Tuning a nanobody against a DUF6968 protein

The target is a DUF6968 domain-containing protein from Hyphomicrobiales: MIMLTHTLFLNRPEGEIRIEIRIHKPAPKDGCWACAFEIDWPEETKTMSGAGVDALQALVVSLQMIGVQIYTSSYHHDGALRAYEGQEGYGFPVSRNVRDMLIGVDKIYL

The starting binder is a nanobody: QLQLQESGPGLVKPSETLSLTCTVSGGSIIDNLYSWSWIRQPPGKGLEWIGHIFYFGKPRYNPSLENRVTISVDTSKNQFSLKLSSVTAADTAVYYCARKFGGFEEDRPPDYRGQGTLVTVSS

Modelled complex:
Amino acid sequence: MIMLTHTLFLNRPEGEIRIEIRIHKPAPKDGCWACAFEIDWPEETKTMSGAGVDALQALVVSLQMIGVQIYTSSYHHDGALRAYEGQEGYGFPVSRNVRDMLIGVDKIYL
Amino acid sequence: QLQLQESGPGLVKPSETLSLTCTVSGGSIIDNLYSWSWIRQPPGKGLEWIGHIFYFGKPRYNPSLENRVTISVDTSKNQFSLKLSSVTAADTAVYYCARKFGGFEEDRPPDYRGQGTLVTVSS
């Protein structure tokens, strides 16, 4: 069950591509909670789940996992990816060990 | 840089409990994006997943071993451990600890693995 979506935009010579991120409602799994998400990268859809002791923790972990996937992607490293017009940052937090990679509004607020 | 180090006895008698500890350095076991795994390789055979645990203490085990296996975490020592009870010669293997991004996708490889430790089950 999709709870919310977010869109990134990939700039290429032949035009802009939309990359949809889908975040699912956290659900019980194996005695903990899982929050599934998909990232529709051009070559493949990345599907993963964050885990937590409750629904909130699973959601927060999934948001951080999405942030890590974005910042460690070639699309971010190539400078071709954005979420917002006219500013840097994607709107997703990351884990502590990746915080040095944050840019723009992500660095300021997340 | 993250390092994983297995420790424990290299020789265990049949019917006793195999006990190993993985010490994590260069990073924290209190990292909610990762799971912490034990895997083993019997002589001449492929790798076998034993189980994994999140830092908040909920383990998941290989169904073939779950009656004999306990994985636990000690956040104060930055360690996680394996206990395998009632061992036989079939449990002789090189045992590895590992870290994996996420924890529900069993077919994803670990991003860090220890050097491994040979445990021999013999009289």

Residues are numbered sequentially along each chain, not by an antibody scheme. The site on the target spans strands carrying C32, A34, M48 and A51 and a helical surface carrying V61, M65 and V68. Around these largely nonpolar residues lie the charged K29, D30 and K46, and a polar loop of S95, R96 and N97. Every structure and outcome here comes from computation, with no laboratory measurement behind it.

Round 1 makes three substitutions, S28→Y in CDR1 and Y55→F and K58→S in CDR2, and predicted binding is improved. Binder position 28 has no steady contact before or after, while position 55 loses its hydroxyl and its hydrogen bond to target Q57. The long lysine at 58 rested against target G31; the short serine hydrogen-bonds to that residue's backbone and touches C32 next door. That closer fit is a plausible source of the gain, though this round cannot separate the substitutions. All three enter the working design.

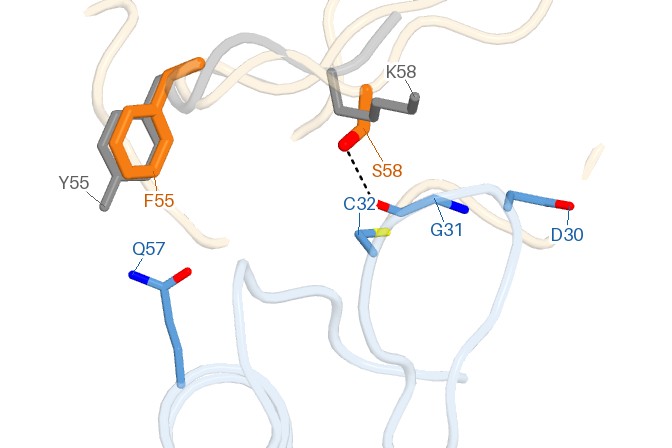
K58→S and Y55→F beside target D30, G31, C32 and Q57, with old side chains in gray, new ones in orange and target residues in blue. These views use one predicted model apiece and draw its polar contacts as dashes; the description keeps to bonds found in a majority of the models.

Round 2 combines G102→T, F104→I and R108→Y in CDR3, a set predicted to be very harmful. In the working design, G102 just grazes target S49 and M65, F104 spreads across target K29, C32, A34, S49 and A51, and R108 leans on target M48. The variant cannot be placed reliably on the target. Added bulk at 102 or the missing ring at 104 could be responsible, and the set is dropped.

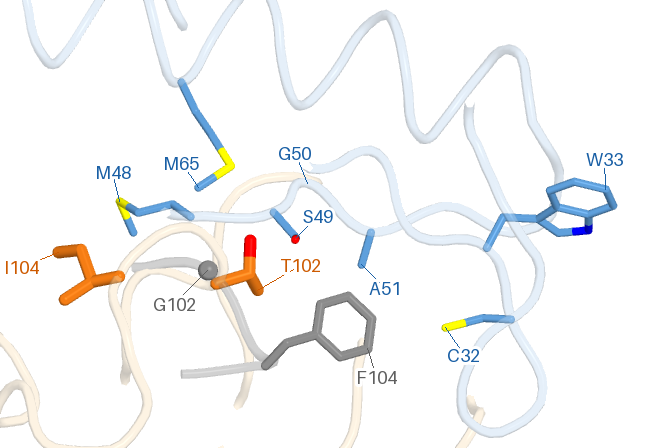
F104→I and G102→T, overlaid on the earlier pose near target C32, S49, A51 and M65.

Round 3 tries G102→R alone, which is expected to reduce affinity sharply. No trustworthy binding arrangement emerges. Glycine contributes little contact here, but it takes up minimal room and allows backbone angles that other residues resist. Either property could explain why CDR3 does poorly with arginine, and G102 stays.

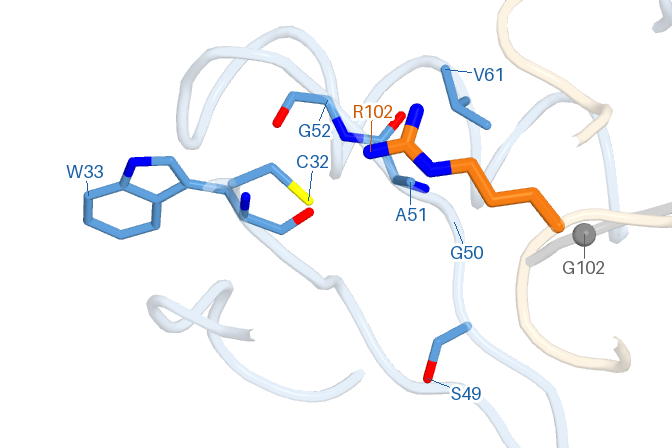
G102→R, overlaid on the earlier pose near target S49, G50, A51 and V61.

In round 4, F56→I in CDR2 joins R108→F in CDR3, and predicted binding is greatly reduced. The binder's F56 had covered target C32, A51, G52 and V53, small residues that leave room for a flat ring. Branched isoleucine may cover them poorly, but the variant's placement is uncertain and the change at 108 could also matter. Neither is kept.

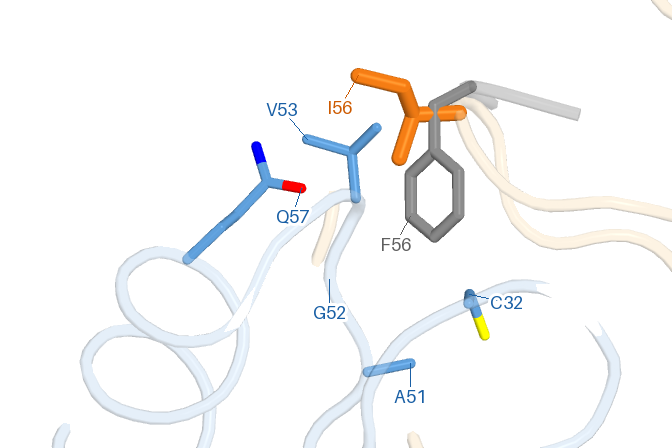
F56→I, superimposed on the earlier pose beside target C32, A51, G52 and V53.

Round 5 pairs F104→W with R108→D in CDR3 and is expected to enhance affinity. Tryptophan keeps the phenylalanine's contacts along the target strands and, with its ring NH available as a donor, adds a hydrogen bond to target D30. At binder position 108, arginine had put a positive charge close to the target's positive K46, whereas aspartate forms a salt bridge with it. Both changes make chemical sense, although their separate shares are unknown, and both are carried forward.

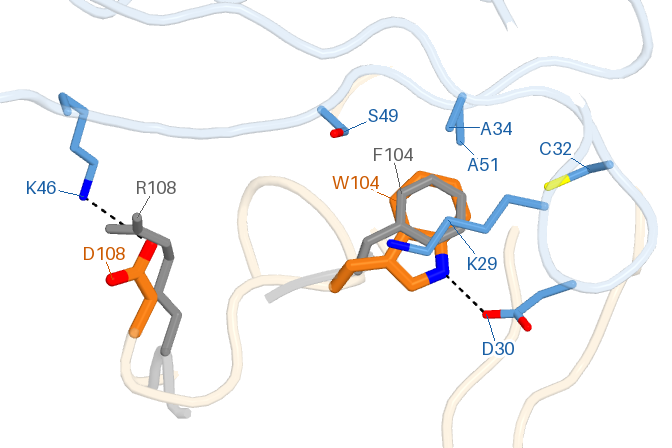
F104→W and R108→D with target K29, D30, C32, A34, K46, S49 and A51.

Round 6 introduces S58→K in CDR2 and E105→D in CDR3, together predicted to be very harmful. Lysine only skims target D30, G31 and C32, giving up the serine's hydrogen bond. The binder's E105 had lain against target M48 and hydrogen-bonded to the backbone of target S49; aspartate, one carbon shorter, holds neither contact, perhaps for lack of reach. Binder W104 also loses its bond to target D30. The pair is discarded.

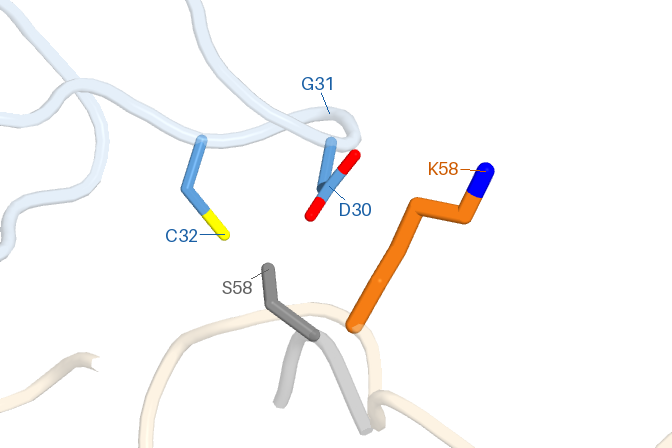
S58→K beside target D30, G31 and C32.

Round 7 moves to CDR1 with N32→F and L33→W, and predicted binding falls steeply. Both original residues touched target V61, and the leucine also reached target Q64, M65 and S95. Adjacent aromatic rings may be too much bulk against this helix, though there is no dependable model of the variant complex to confirm it. The working design is unchanged.

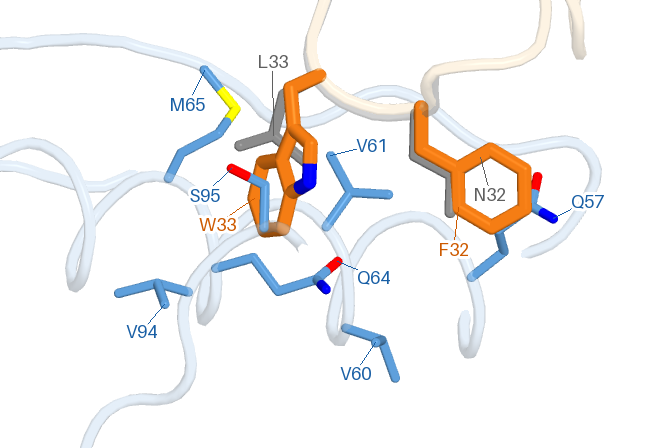
N32→F and L33→W, overlaid on the earlier pose near target V61, Q64, M65 and S95.

Round 8 tests L33→D in CDR1 with F101→L in CDR3, which is expected to reduce affinity. The aspartate still touches target M65 and hydrogen-bonds to target S95, but leaves V61 and Q64. The binder's F101 had spanned target M48, M65, V68 and Q69, linking strand to helix, while leucine reaches only M48. New contacts elsewhere, including those from binder Y28 and D31 to target R96, do not appear to make up for the lost nonpolar packing. Either substitution could be at fault, and both are set aside.

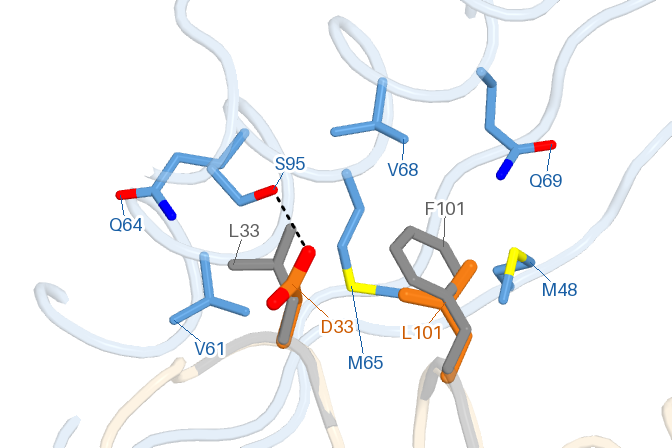
L33→D and F101→L with target M48, V61, Q64, M65, V68, Q69 and S95.

Round 9 takes L33→W by itself, and it is predicted to be harmful. The binder's new tryptophan lies against target Q64, S95 and R96, abandoning the leucine's contacts with V61 and M65. Binder D31 gains a salt bridge to target R96, and binder Y34 a hydrogen bond to target N97. The large ring may sit awkwardly beside the helix despite these additions, so the working design keeps leucine.

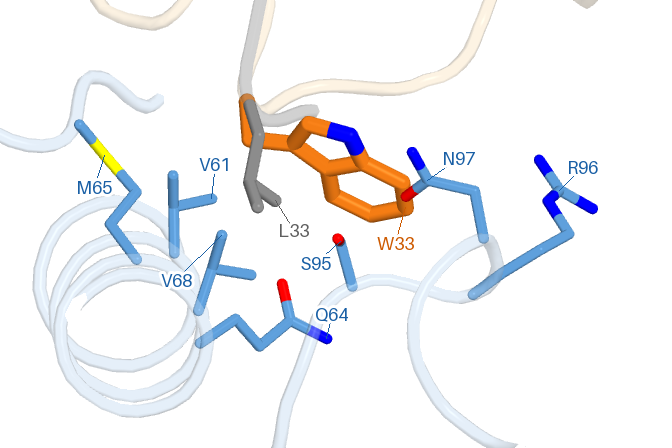
L33→W among target V61, Q64, M65, S95, R96 and N97.

With S58→K alone in round 10, predicted binding is much reduced. Lysine touches target G31 but loses the backbone hydrogen bond and the contact with C32, and gains at binder N32, L33 and F55 do not compensate. This isolates one of the substitutions from round 1 and suggests that a small hydrogen-bonding side chain suits this target loop. Serine stays.

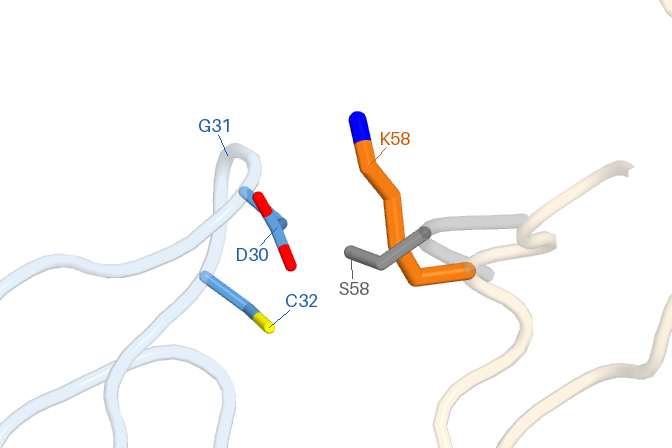
S58→K next to target D30, G31 and C32.

Round 11 makes R60→Y in CDR2, a substitution expected to lower affinity. The arginine formed a salt bridge with target D30, and tyrosine merely rests against that residue. A neutral ring is probably a poorer partner for the carboxylate than a positive charge, and arginine is retained.

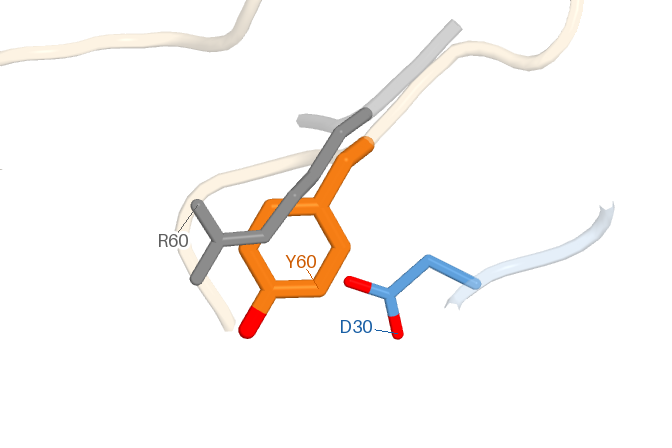
R60→Y beside target D30.

Round 12 tries F56→M in CDR2, and the predicted harm is large. Methionine still meets target C32, G52 and V53 but misses A51. Its neighbors shift too: binder S58 trades its contacts with target G31 and C32 for a backbone hydrogen bond to D30, and binder R60 comes near the like-charged target K29. Hydrophobicity alone seems insufficient, and the rigid ring, which stays, may help position the rest of CDR2.

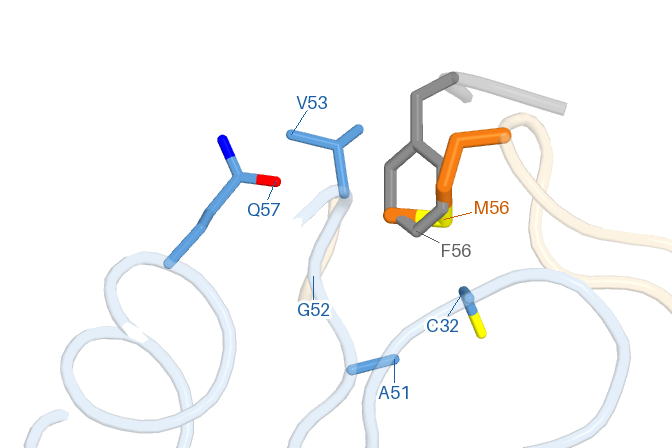
F56→M with target C32, A51, G52, V53 and Q57.

Round 13 combines F56→N in CDR2 with F101→M in CDR3 and is expected to weaken binding severely. It removes one ring from the patch around target A51 and another from between target M48 and the helix. The resulting complex is too uncertain to read contacts from. Polar asparagine is probably a poor match for its nonpolar surroundings, but its effect cannot be separated from the methionine's. Both are rejected.

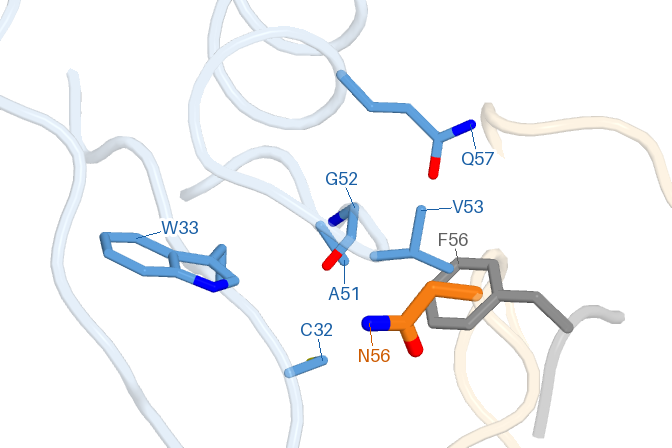
F56→N, superimposed on the earlier pose near target C32, A51, G52 and V53.

In round 14, W104→Q in CDR3 leaves predicted binding greatly reduced. Glutamine can donate hydrogen bonds, yet it makes none to target D30 and only brushes the strand surface that tryptophan covered. The hydrogen bond from binder S58 to target G31 and the salt bridge from binder D108 to target K46 also disappear. The broad ring appears to steady the interface beyond its own contacts, and it is kept.

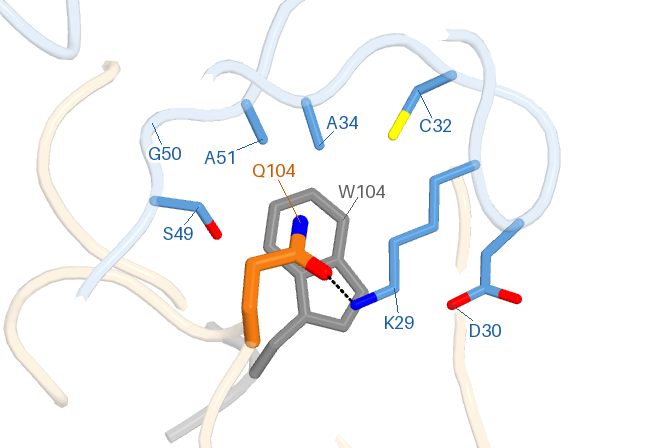
W104→Q with target K29, D30, C32, A34, S49 and A51.

Round 15 makes E105→Q in CDR3, which is predicted to be harmful. Glutamine is about as long as glutamate, but it holds on to neither target M48 nor the backbone of S49. Aspartate kept the charge in round 6 and lost the same contacts, so length and charge may both matter. Glutamate remains.

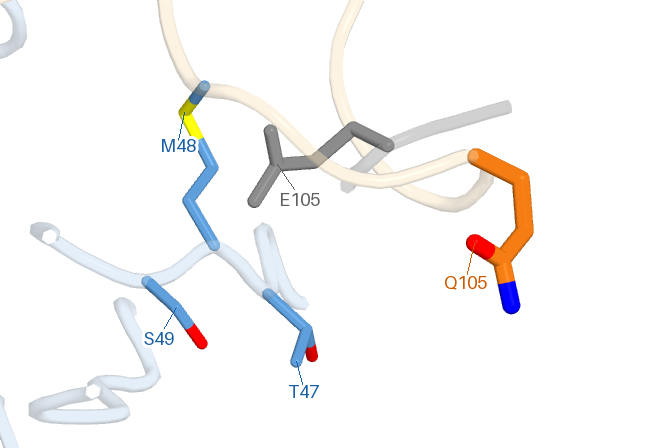
E105→Q beside target T47, M48 and S49.

Round 16 tries L33→G in CDR1, and predicted binding is improved. Glycine gives up the leucine's packing, leaving only a faint touch on target V61 and M65. Meanwhile binder Y28 settles against target R96, and binder D31 forms a salt bridge with R96 and touches target N97. Glycine may let CDR1 approach this loop with less strain. However, that salt bridge also appeared in rounds 8 and 9, so contacts alone do not explain the gain. The substitution joins the working design.

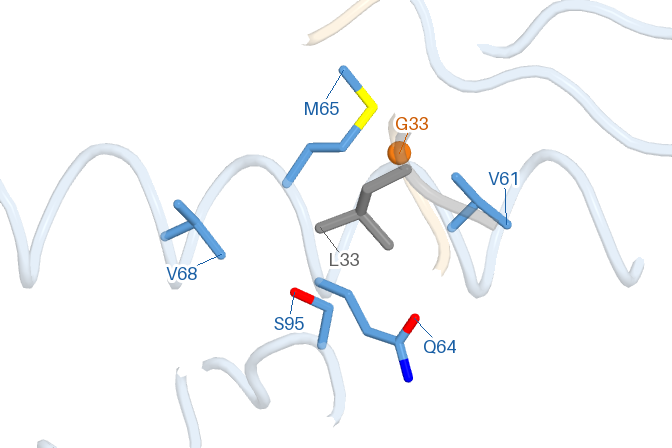
L33→G with target V61, Q64, M65, V68 and S95.

Round 17 restores two starting residues through Y28→S in CDR1 and W104→F in CDR3, and is expected to reduce affinity sharply. Serine loses the tyrosine's contact with target R96. Phenylalanine covers the same strand residues as tryptophan but cannot hydrogen-bond to target D30. Binder D31 and N32 lose contacts as well, although binder F101 gains some on the helix. The cost cannot be assigned to either reversion alone, and neither is adopted.

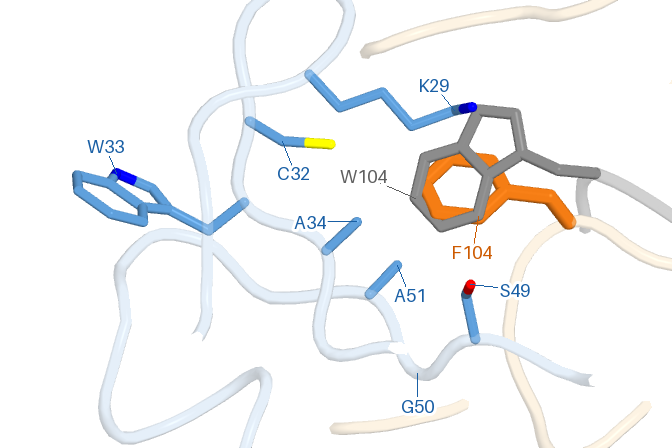
W104→F with target K29, C32, A34, S49 and A51.

The best design overall is the one from round 16, with predicted binding far better than the start's and a confidently modelled interface. It carries S28→Y, L33→G, Y55→F, K58→S, F104→W and R108→D.

Its sequence is: QLQLQESGPGLVKPSETLSLTCTVSGGYIIDNGYSWSWIRQPPGKGLEWIGHIFFFGSPRYNPSLENRVTISVDTSKNQFSLKLSSVTAADTAVYYCARKFGGWEEDDPPDYRGQGTLVTVSS

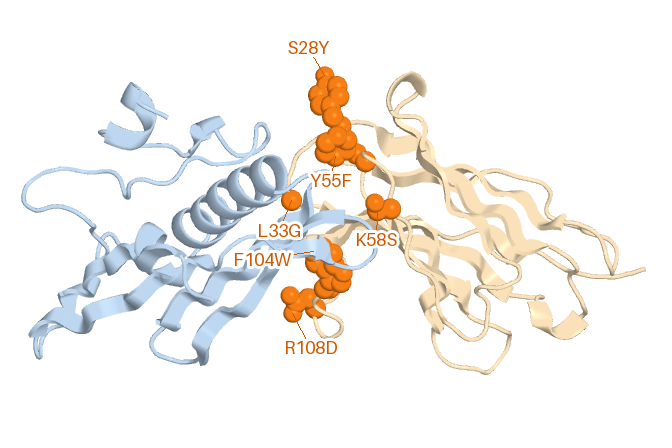
The whole final complex, with the target in pale blue, the binder in pale orange and side chains that differ from the start as orange spheres.

Against this target, the predictions favor a binder built around aromatic rings: F56 on the patch around target A51, F101 between target M48 and the helix, and W104 across the strands, within hydrogen-bonding reach of target D30. Around them, they favor a small serine at binder position 58 and a glutamate at 105, each bonding to target backbone, and an aspartate at 108 facing target K46. Arginine is preferred to tyrosine at binder position 60, although its salt bridge is not among the final design's steady contacts. In CDR1, the favored arrangement has glycine at 33, N32 against the helix, and Y28, D31 and Y34 engaging target R96 and N97.

The predictions argue against arginine at binder position 102, tryptophan at 33, lysine at 58 and even the conservative glutamine at 105. Every variant that gives up a ring at 56, 101 or 104 also fares worse, though only at 56 and 104 is that shown by a single substitution.